A nanobody against a Caulobacter DUF481 protein

Our starting design was a 120-residue nanobody, modelled against the strands and adjoining loops of its target, a DUF481 domain-containing protein from Caulobacter. Every structure and outcome here was a computed prediction, plausible but never checked by measurement.

Target sequence: MMLAWMALAIPLGVAGKSQAAAWTQGKGDKEIIVSLHRQDSTHGFDLDGEAVDIVDYRKTELQAFAEYGLSDRLTVRAQGSVRRLRTRDARDTEPGHVELAARYQILSGKTWVLSSESAVRLPGGDGDPGAAQRGSPDAEYDARFLLGKSGKLAGRPVFLDLQAGLRRREGDAPDERRLDVTIGGRPSNRLMLLAQVFDVSSAGAGQGVFEAYRYRNLQLTAVYDLPAGWSVQAGAVGTATGRNALRERGAVLAVWRRF

Starting nanobody: QLQLVESGGGLVQAGGSLRLSCTASGRIGTSGWFRQGPGKEREFVARINWLSGSTYYADSVKGRFTISRDNAKNTLYLQMNSLKSEDTAVYYCAALPLSSPSPSDSSVSWGKGTRVTVSS

Predicted starting complex, target first:
Amino acid sequence: MMLAWMALAIPLGVAGKSQAAAWTQGKGDKEIIVSLHRQDSTHGFDLDGEAVDIVDYRKTELQAFAEYGLSDRLTVRAQGSVRRLRTRDARDTEPGHVELAARYQILSGKTWVLSSESAVRLPGGDGDPGAAQRGSPDAEYDARFLLGKSGKLAGRPVFLDLQAGLRRREGDAPDERRLDVTIGGRPSNRLMLLAQVFDVSSAGAGQGVFEAYRYRNLQLTAVYDLPAGWSVQAGAVGTATGRNALRERGAVLAVWRRF
Amino acid sequence: QLQLVESGGGLVQAGGSLRLSCTASGRIGTSGWFRQGPGKEREFVARINWLSGSTYYADSVKGRFTISRDNAKNTLYLQMNSLKSEDTAVYYCAALPLSSPSPSDSSVSWGKGTRVTVSS
Repeated sequence: MMLAWMALAIPLGVAGKSQAAAWTQGKGDKEIIVSLHRQDSTHGFDLDGEAVDIVDYRKTELQAFAEYGLSDRLTVRAQGSVRRLRTRDARDTEPGHVELAARYQILSGKTWVLSSESAVRLPGGDGDPGAAQRGSPDAEYDARFLLGKSGKLAGRPVFLDLQAGLRRREGDAPDERRLDVTIGGRPSNRLMLLAQVFDVSSAGAGQGVFEAYRYRNLQLTAVYDLPAGWSVQAGAVGTATGRNALRERGAVLAVWRRF
Repeated sequence: QLQLVESGGGLVQAGGSLRLSCTASGRIGTSGWFRQGPGKEREFVARINWLSGSTYYADSVKGRFTISRDNAKNTLYLQMNSLKSEDTAVYYCAALPLSSPSPSDSSVSWGKGTRVTVSS
């Protein structure tokens, strides 16, 4: 009885701008998520937060996310992406950062968990094997705290996941403050609905051409569980507010596999 | 990667004017001008925001220099008026490519520079 509920209450990794859940993987457990994002922008938010027209811009991003439980309280993660950018006149394909992370469960109770996570983000190349002389973007270092809370609403499992973190960057780009909120629930045994907010703020302006920015993305998805540890996910994403940032709107599709 | 080529440098007398150009191999995002005088560190001169076109200037050039851009030509300009001997420097343009609109995933491209000499 309790085992079935706890399994349903453990949130799965979040596709797209994936963040680890506050709960750690069980020892030896694995989770892989491959996601595809398509986002269009016809507007951006200026420095005062006003919407302004821009050249139409489309981003298609393929992301892979993998976690492994080294113990019940220690999970490691790797993720990376490749993205294609298109405007009316141009297109470009580039790898994103490769991220390696470790998450440790600090404290837990029957319905809640507190974890911390550290990550190193390594910049990708420009996709040209001979481009070793490309300006070297610096490594990034993330640290965050994760708080998860599970419960019931109308007899159905629900959960809340809160994450707060800092990203330190070497070089000219400003550091970032990040807040992630996930609300999830299961209206039926196989269906999970997720509502997510991803809030990113720069720590002021950077050096040189880097200006201060902020954006808040919303994501609404449904995850449907299939036999043998598979799930499929689909939903929509959009930028609700921002300063010096794109106003993106789009969709996400993902496939999950738990072993 | 963006390639940036500056032009328009030269010798000019104090009080004169000069216009620098920076042509990019592709669409540019936020971009600006920097300079390095003899025996000095590279310093910021001017910047133009990619979304709104808003401009920002170093205090030492405010009121004398004007940054602008022509998106159709992928070109950034610096109009320099009322030049002083302390404006003598190699001027560099720098830009973020428009294809990398997130600052967290961007790398800055730099031009090779154009020399400006202001004679007294």

We number each chain sequentially, without an antibody scheme. At the start, binder residues T30, F34, R47, L96, P103 and V108 gathered around the target loop from G208 to E211. In the nanobody's second binding loop, CDR2, residues N49, W50 and L51 met the target's N244 to L246. P101, in CDR3, rested on target Y57 and L246, while R27, in CDR1, formed a salt bridge with target D89.

1. With L51R in the sequence, predicted affinity was lower than for the starting design. The leucine had rested against target N244 and A245, and with arginine there the nanobody could not be placed reliably. A long, charged side chain probably suited this patch less well than a nonpolar one, and L51 stayed.

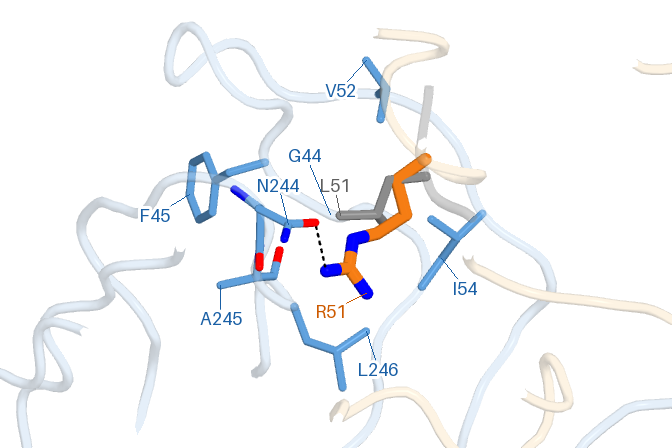
L51R near target G44, F45, N244 and A245, with the old side chain in gray, the new one in orange and target residues in blue. Dashes in these pictures mark polar contacts in a single prediction; the discussion ignores those that don't recur across predictions.

2. For L51M, at the same position, binding was expected to stay about level with the starting design. Methionine kept the contacts with target N244 and A245 and also reached G44, F45, D46 and V52. The site apparently accepted another nonpolar side chain, but notice that touching more residues brought no clear advantage. Leucine was retained.

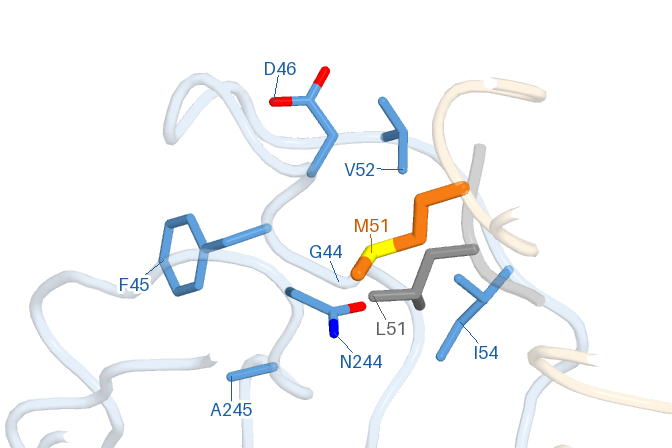
L51M among target G44, F45, D46, V52, N244 and A245.

3. The S100T variant, in CDR3, showed reduced binding in the model. The serine had no consistent partner on the target, yet adding a methyl group left the complex without a dependable arrangement. The contacts did not explain this, and the starting design stood.

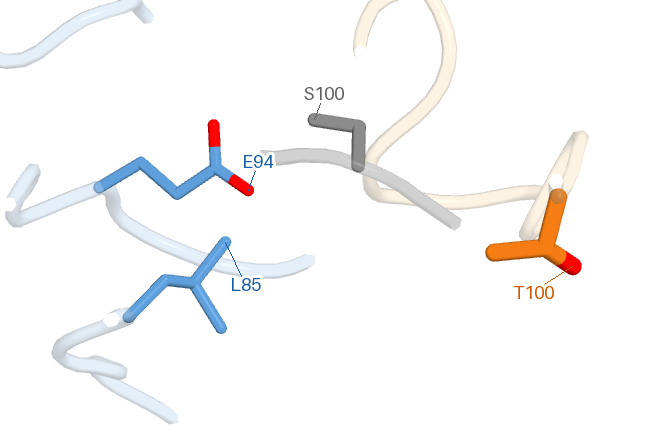
S100T laid onto the earlier design's pose, near target L85 and E94.

4. Once A94I was introduced at the base of CDR3, computed affinity was essentially unchanged. Alanine had only grazed target V209, whereas isoleucine pressed against it. The nanobody moved, so that its T30 hydrogen-bonded to target E211 and its P101 met target Y215, while its V108 left V209. Gains and losses may have cancelled, and the replacement was not kept.

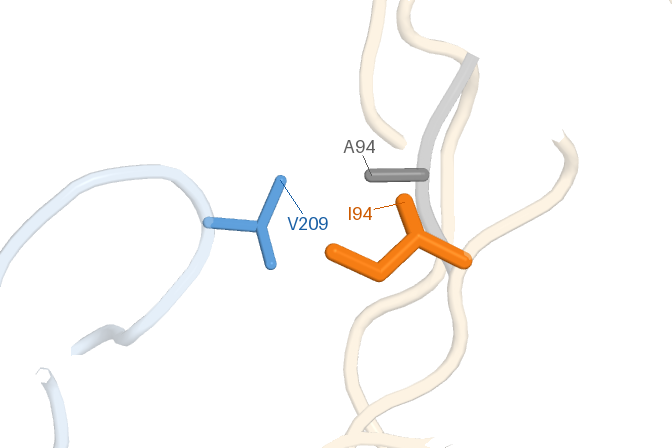
A94I beside target V209.

5. With S104R, further along CDR3, binding was expected to decrease relative to the best design so far, still our starting one. Serine had lain just within reach of target R169, E176 and Y213, and the arginine variant found no convincing fit. A positive charge brought close to target R169 was a plausible cause. We stayed with the starting design.

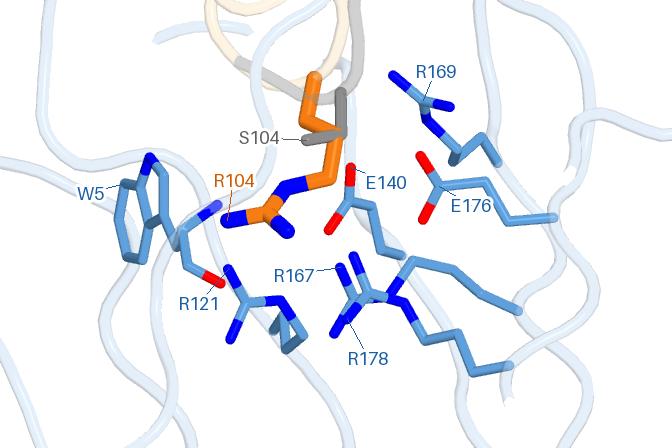
S104R with target R121, E140, R167, R169, E176 and R178.

6. The L98V variant, also in CDR3, showed about the same predicted binding. Leucine had made no lasting contact, and valine merely brushed target Y57. The nanobody repositioned and lost the salt bridge from its R27 to target D89, which suggested that this pairing was dispensable. The replacement was not carried forward.

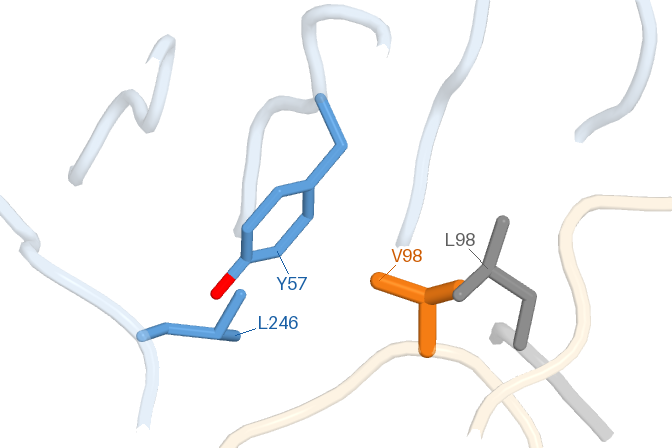
L98V near target Y57 and L246.

7. With G32K in place just after CDR1, modelled affinity was lower. Glycine had sat at the fringe of target V209, and with lysine the nanobody's placement became uncertain. There may have been too little room for a long, charged side chain beside that nonpolar residue. Glycine remained.

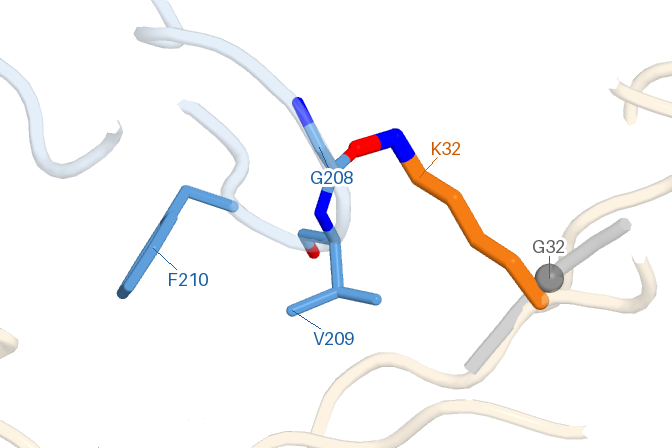
G32K beside target G208, V209 and F210.

8. Back in CDR2, W50L was expected to weaken binding relative to the best design so far. Tryptophan had leaned on target L246, while the leucine variant gave no trustworthy complex. Since both are hydrophobic, the size or shape of the aromatic ring probably mattered, and W50 was kept.

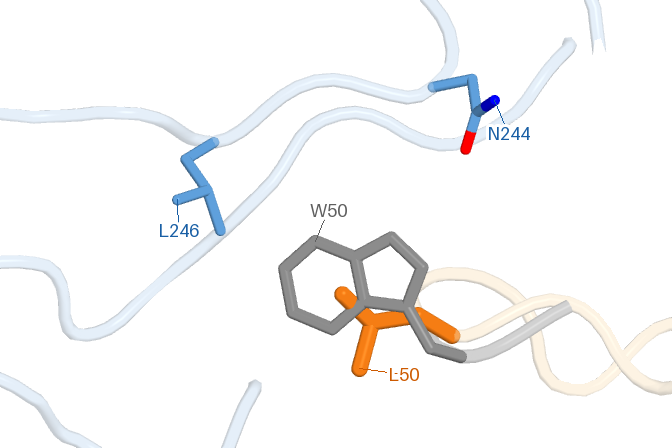
W50L near target N244 and L246.

9. The R47N variant, at the foot of CDR2, showed reduced binding in the prediction. Arginine had lain against target V209 and E211, forming a salt bridge with the latter. Asparagine, shorter and neutral, left no well-defined binding position, presumably because it supplied neither the reach nor the charge. R47 stayed.

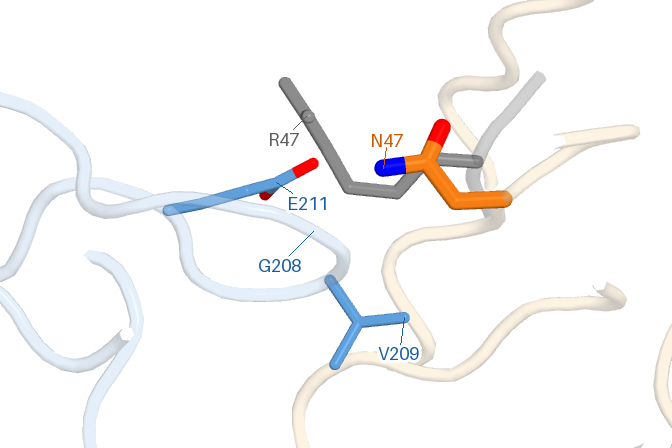
R47N with target G208, V209 and E211.

10. Once R27Y was in CDR1, predicted affinity was higher. The salt bridge to target D89 gave way to only glancing contact with target V55 and T87, but the whole nanobody also resettled. Binder F44 met target G208, binder S100 hydrogen-bonded to target K59, and binder P101 reached target Y215, while binder L96 left target V209. The benefit may have owed more to this new seating than to the tyrosine's own contacts. This variant became the best design so far.

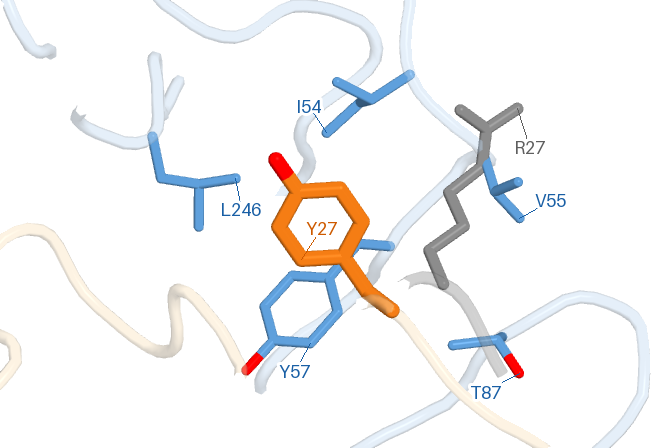
R27Y, with the old binder laid onto the new pose, near target I54, V55, Y57 and T87.

11. When S106G was added in CDR3, binding was expected to increase greatly over the R27Y design. Serine had no regular target contact, and glycine only skimmed target F210, so we have to look elsewhere. The nanobody shifted again: its N49 gained contact with target L47, and its W50 hydrogen-bonded to target N244 and settled against L246, while its W110 came away from target Q133. Glycine allows backbone angles that other residues disfavor, which may have let the loop fit better. S106G was carried forward with R27Y.

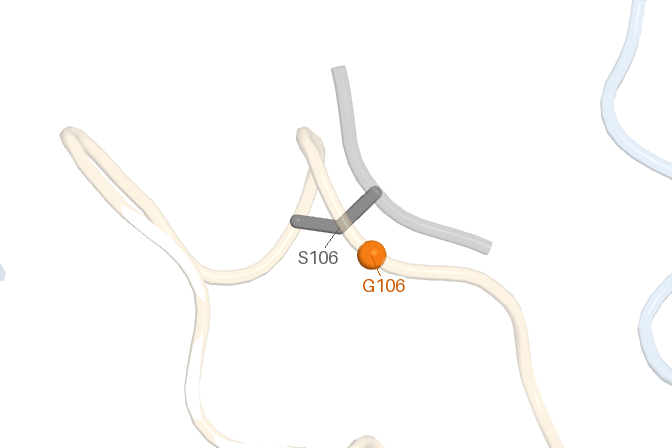
S106G, with no target residue close enough to be drawn.

12. The S100T variant, now made on top of R27Y and S106G, showed reduced computed binding. In this setting, serine had rested on target Y57, hydrogen-bonded to it through the backbone, and also bonded to target K59 and E248. Threonine touched target Y57, K59 and L246 but made none of those hydrogen bonds. Although it has a hydroxyl too, its branched shape may have disturbed the local geometry, which could also fit the earlier result here. Serine was retained.

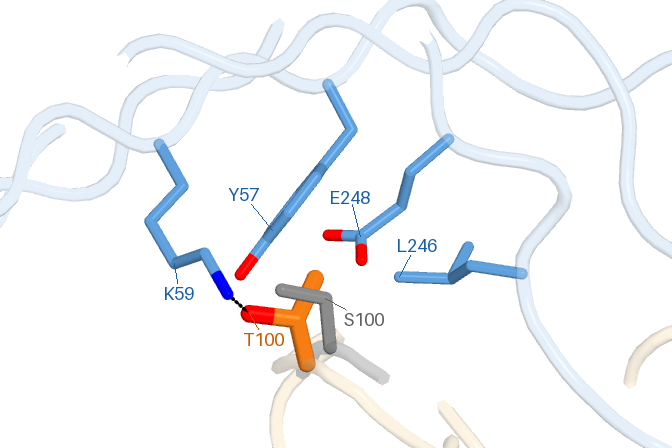
S100T among target Y57, K59, L246 and E248.

13. With P101G, one position along, predicted affinity was far lower. Proline had sat against target Y215, with a main-chain hydrogen bond to the backbone of target L246. Glycine lost that bond and scarcely reached target Y215 and A245. CDR2 was affected too: N49 left target L47, W50 lost its bond to target N244, and L51 traded target D46 for A245. The proline ring probably provided both a packing surface and a fixed loop shape, and it stayed.

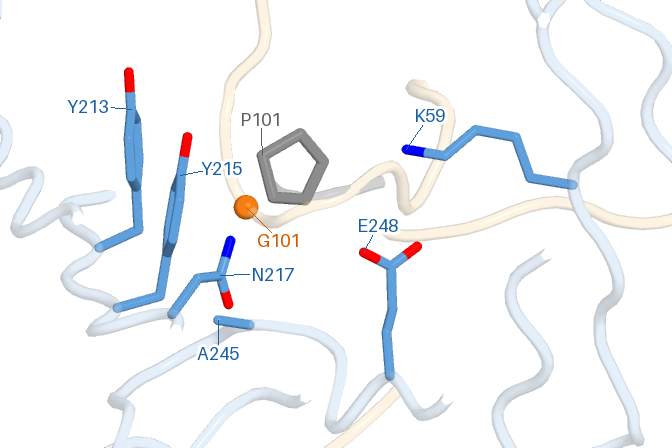
P101G with target K59, Y213, Y215, A245 and E248.

14. For S104M, binding was expected to increase relative to the best design so far. By now the serine was hydrogen-bonding to target R169 and Y213. Methionine bonded to R169 through its backbone and laid its side chain along target F210, E211 and Y213. Binder W50 gained contact with target A245 and binder S100 a backbone bond to target R83, while binder N49 and S102 parted from target L47 and Y213, respectively. A flexible, uncharged chain likely suited this aromatic surface without the repulsion that arginine may have met, though arginine was tried in an earlier design. S104M was kept.

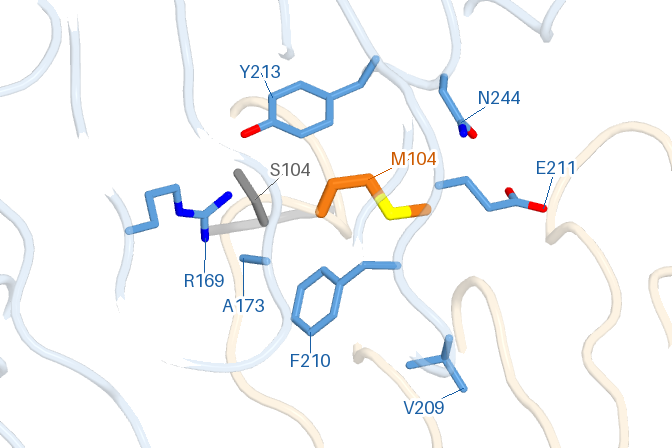
S104M beside target R169, F210, E211 and Y213.

15. The P101S variant of that design showed greatly reduced binding in the model. Serine still touched target Y215, but the backbone bond to target L246 was gone. Its neighbor S100 lost hydrogen bonds to target Y57 and K59, and binder W50 left target A245, although binder L51 gained target N244. Taken with P101G, this suggested that contact with Y215 was not enough without proline's hold on the backbone. P101 remained.

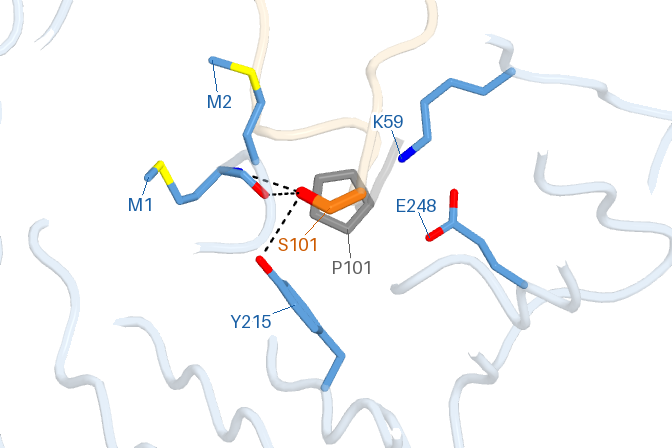
P101S near target K59, Y215 and E248.

The best design overall thus carried R27Y, S104M and S106G. It was predicted to bind far better than the start, with a confidently modelled interface.

Final nanobody: QLQLVESGGGLVQAGGSLRLSCTASGYIGTSGWFRQGPGKEREFVARINWLSGSTYYADSVKGRFTISRDNAKNTLYLQMNSLKSEDTAVYYCAALPLSSPSPMDGSVSWGKGTRVTVSS

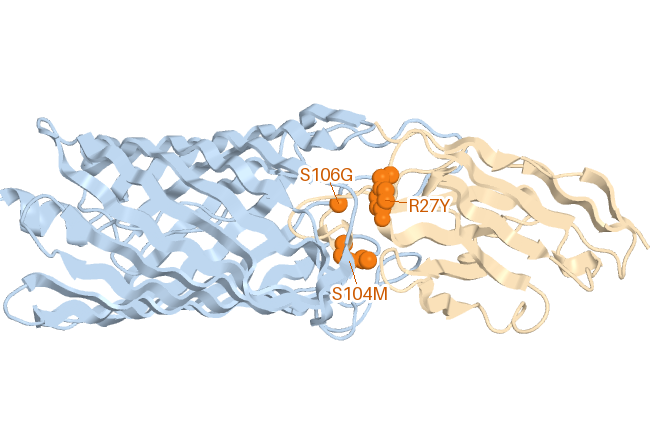
The whole final complex, with the target in pale blue, the binder in pale orange and the side chains that differ from the start as orange spheres.

So what did this target want from a binder? The predictions favored a close grip on its G208 to E211 loop, with nonpolar packing from binder F34, F44, L96 and V108, and polar bonds to target E211 from binder T30, N49 and a long, positive R47. In CDR2, they favored a large aromatic residue at 50, against target I54, A245 and L246, and leucine or methionine at 51. In CDR3, they favored serine at 100 for hydrogen bonding, proline at 101 against target Y215, methionine at 104 along target F210 and Y213, and glycine at 106, perhaps for backbone freedom. At binder position 27, tyrosine, which ended up against target V55, was preferred to a salt-bridging arginine.

On the binder, the predictions argued against long, positive side chains at 32, 51 and 104, against shortening R47 or W50, and against threonine at 100. Above all, they favored keeping the proline at 101.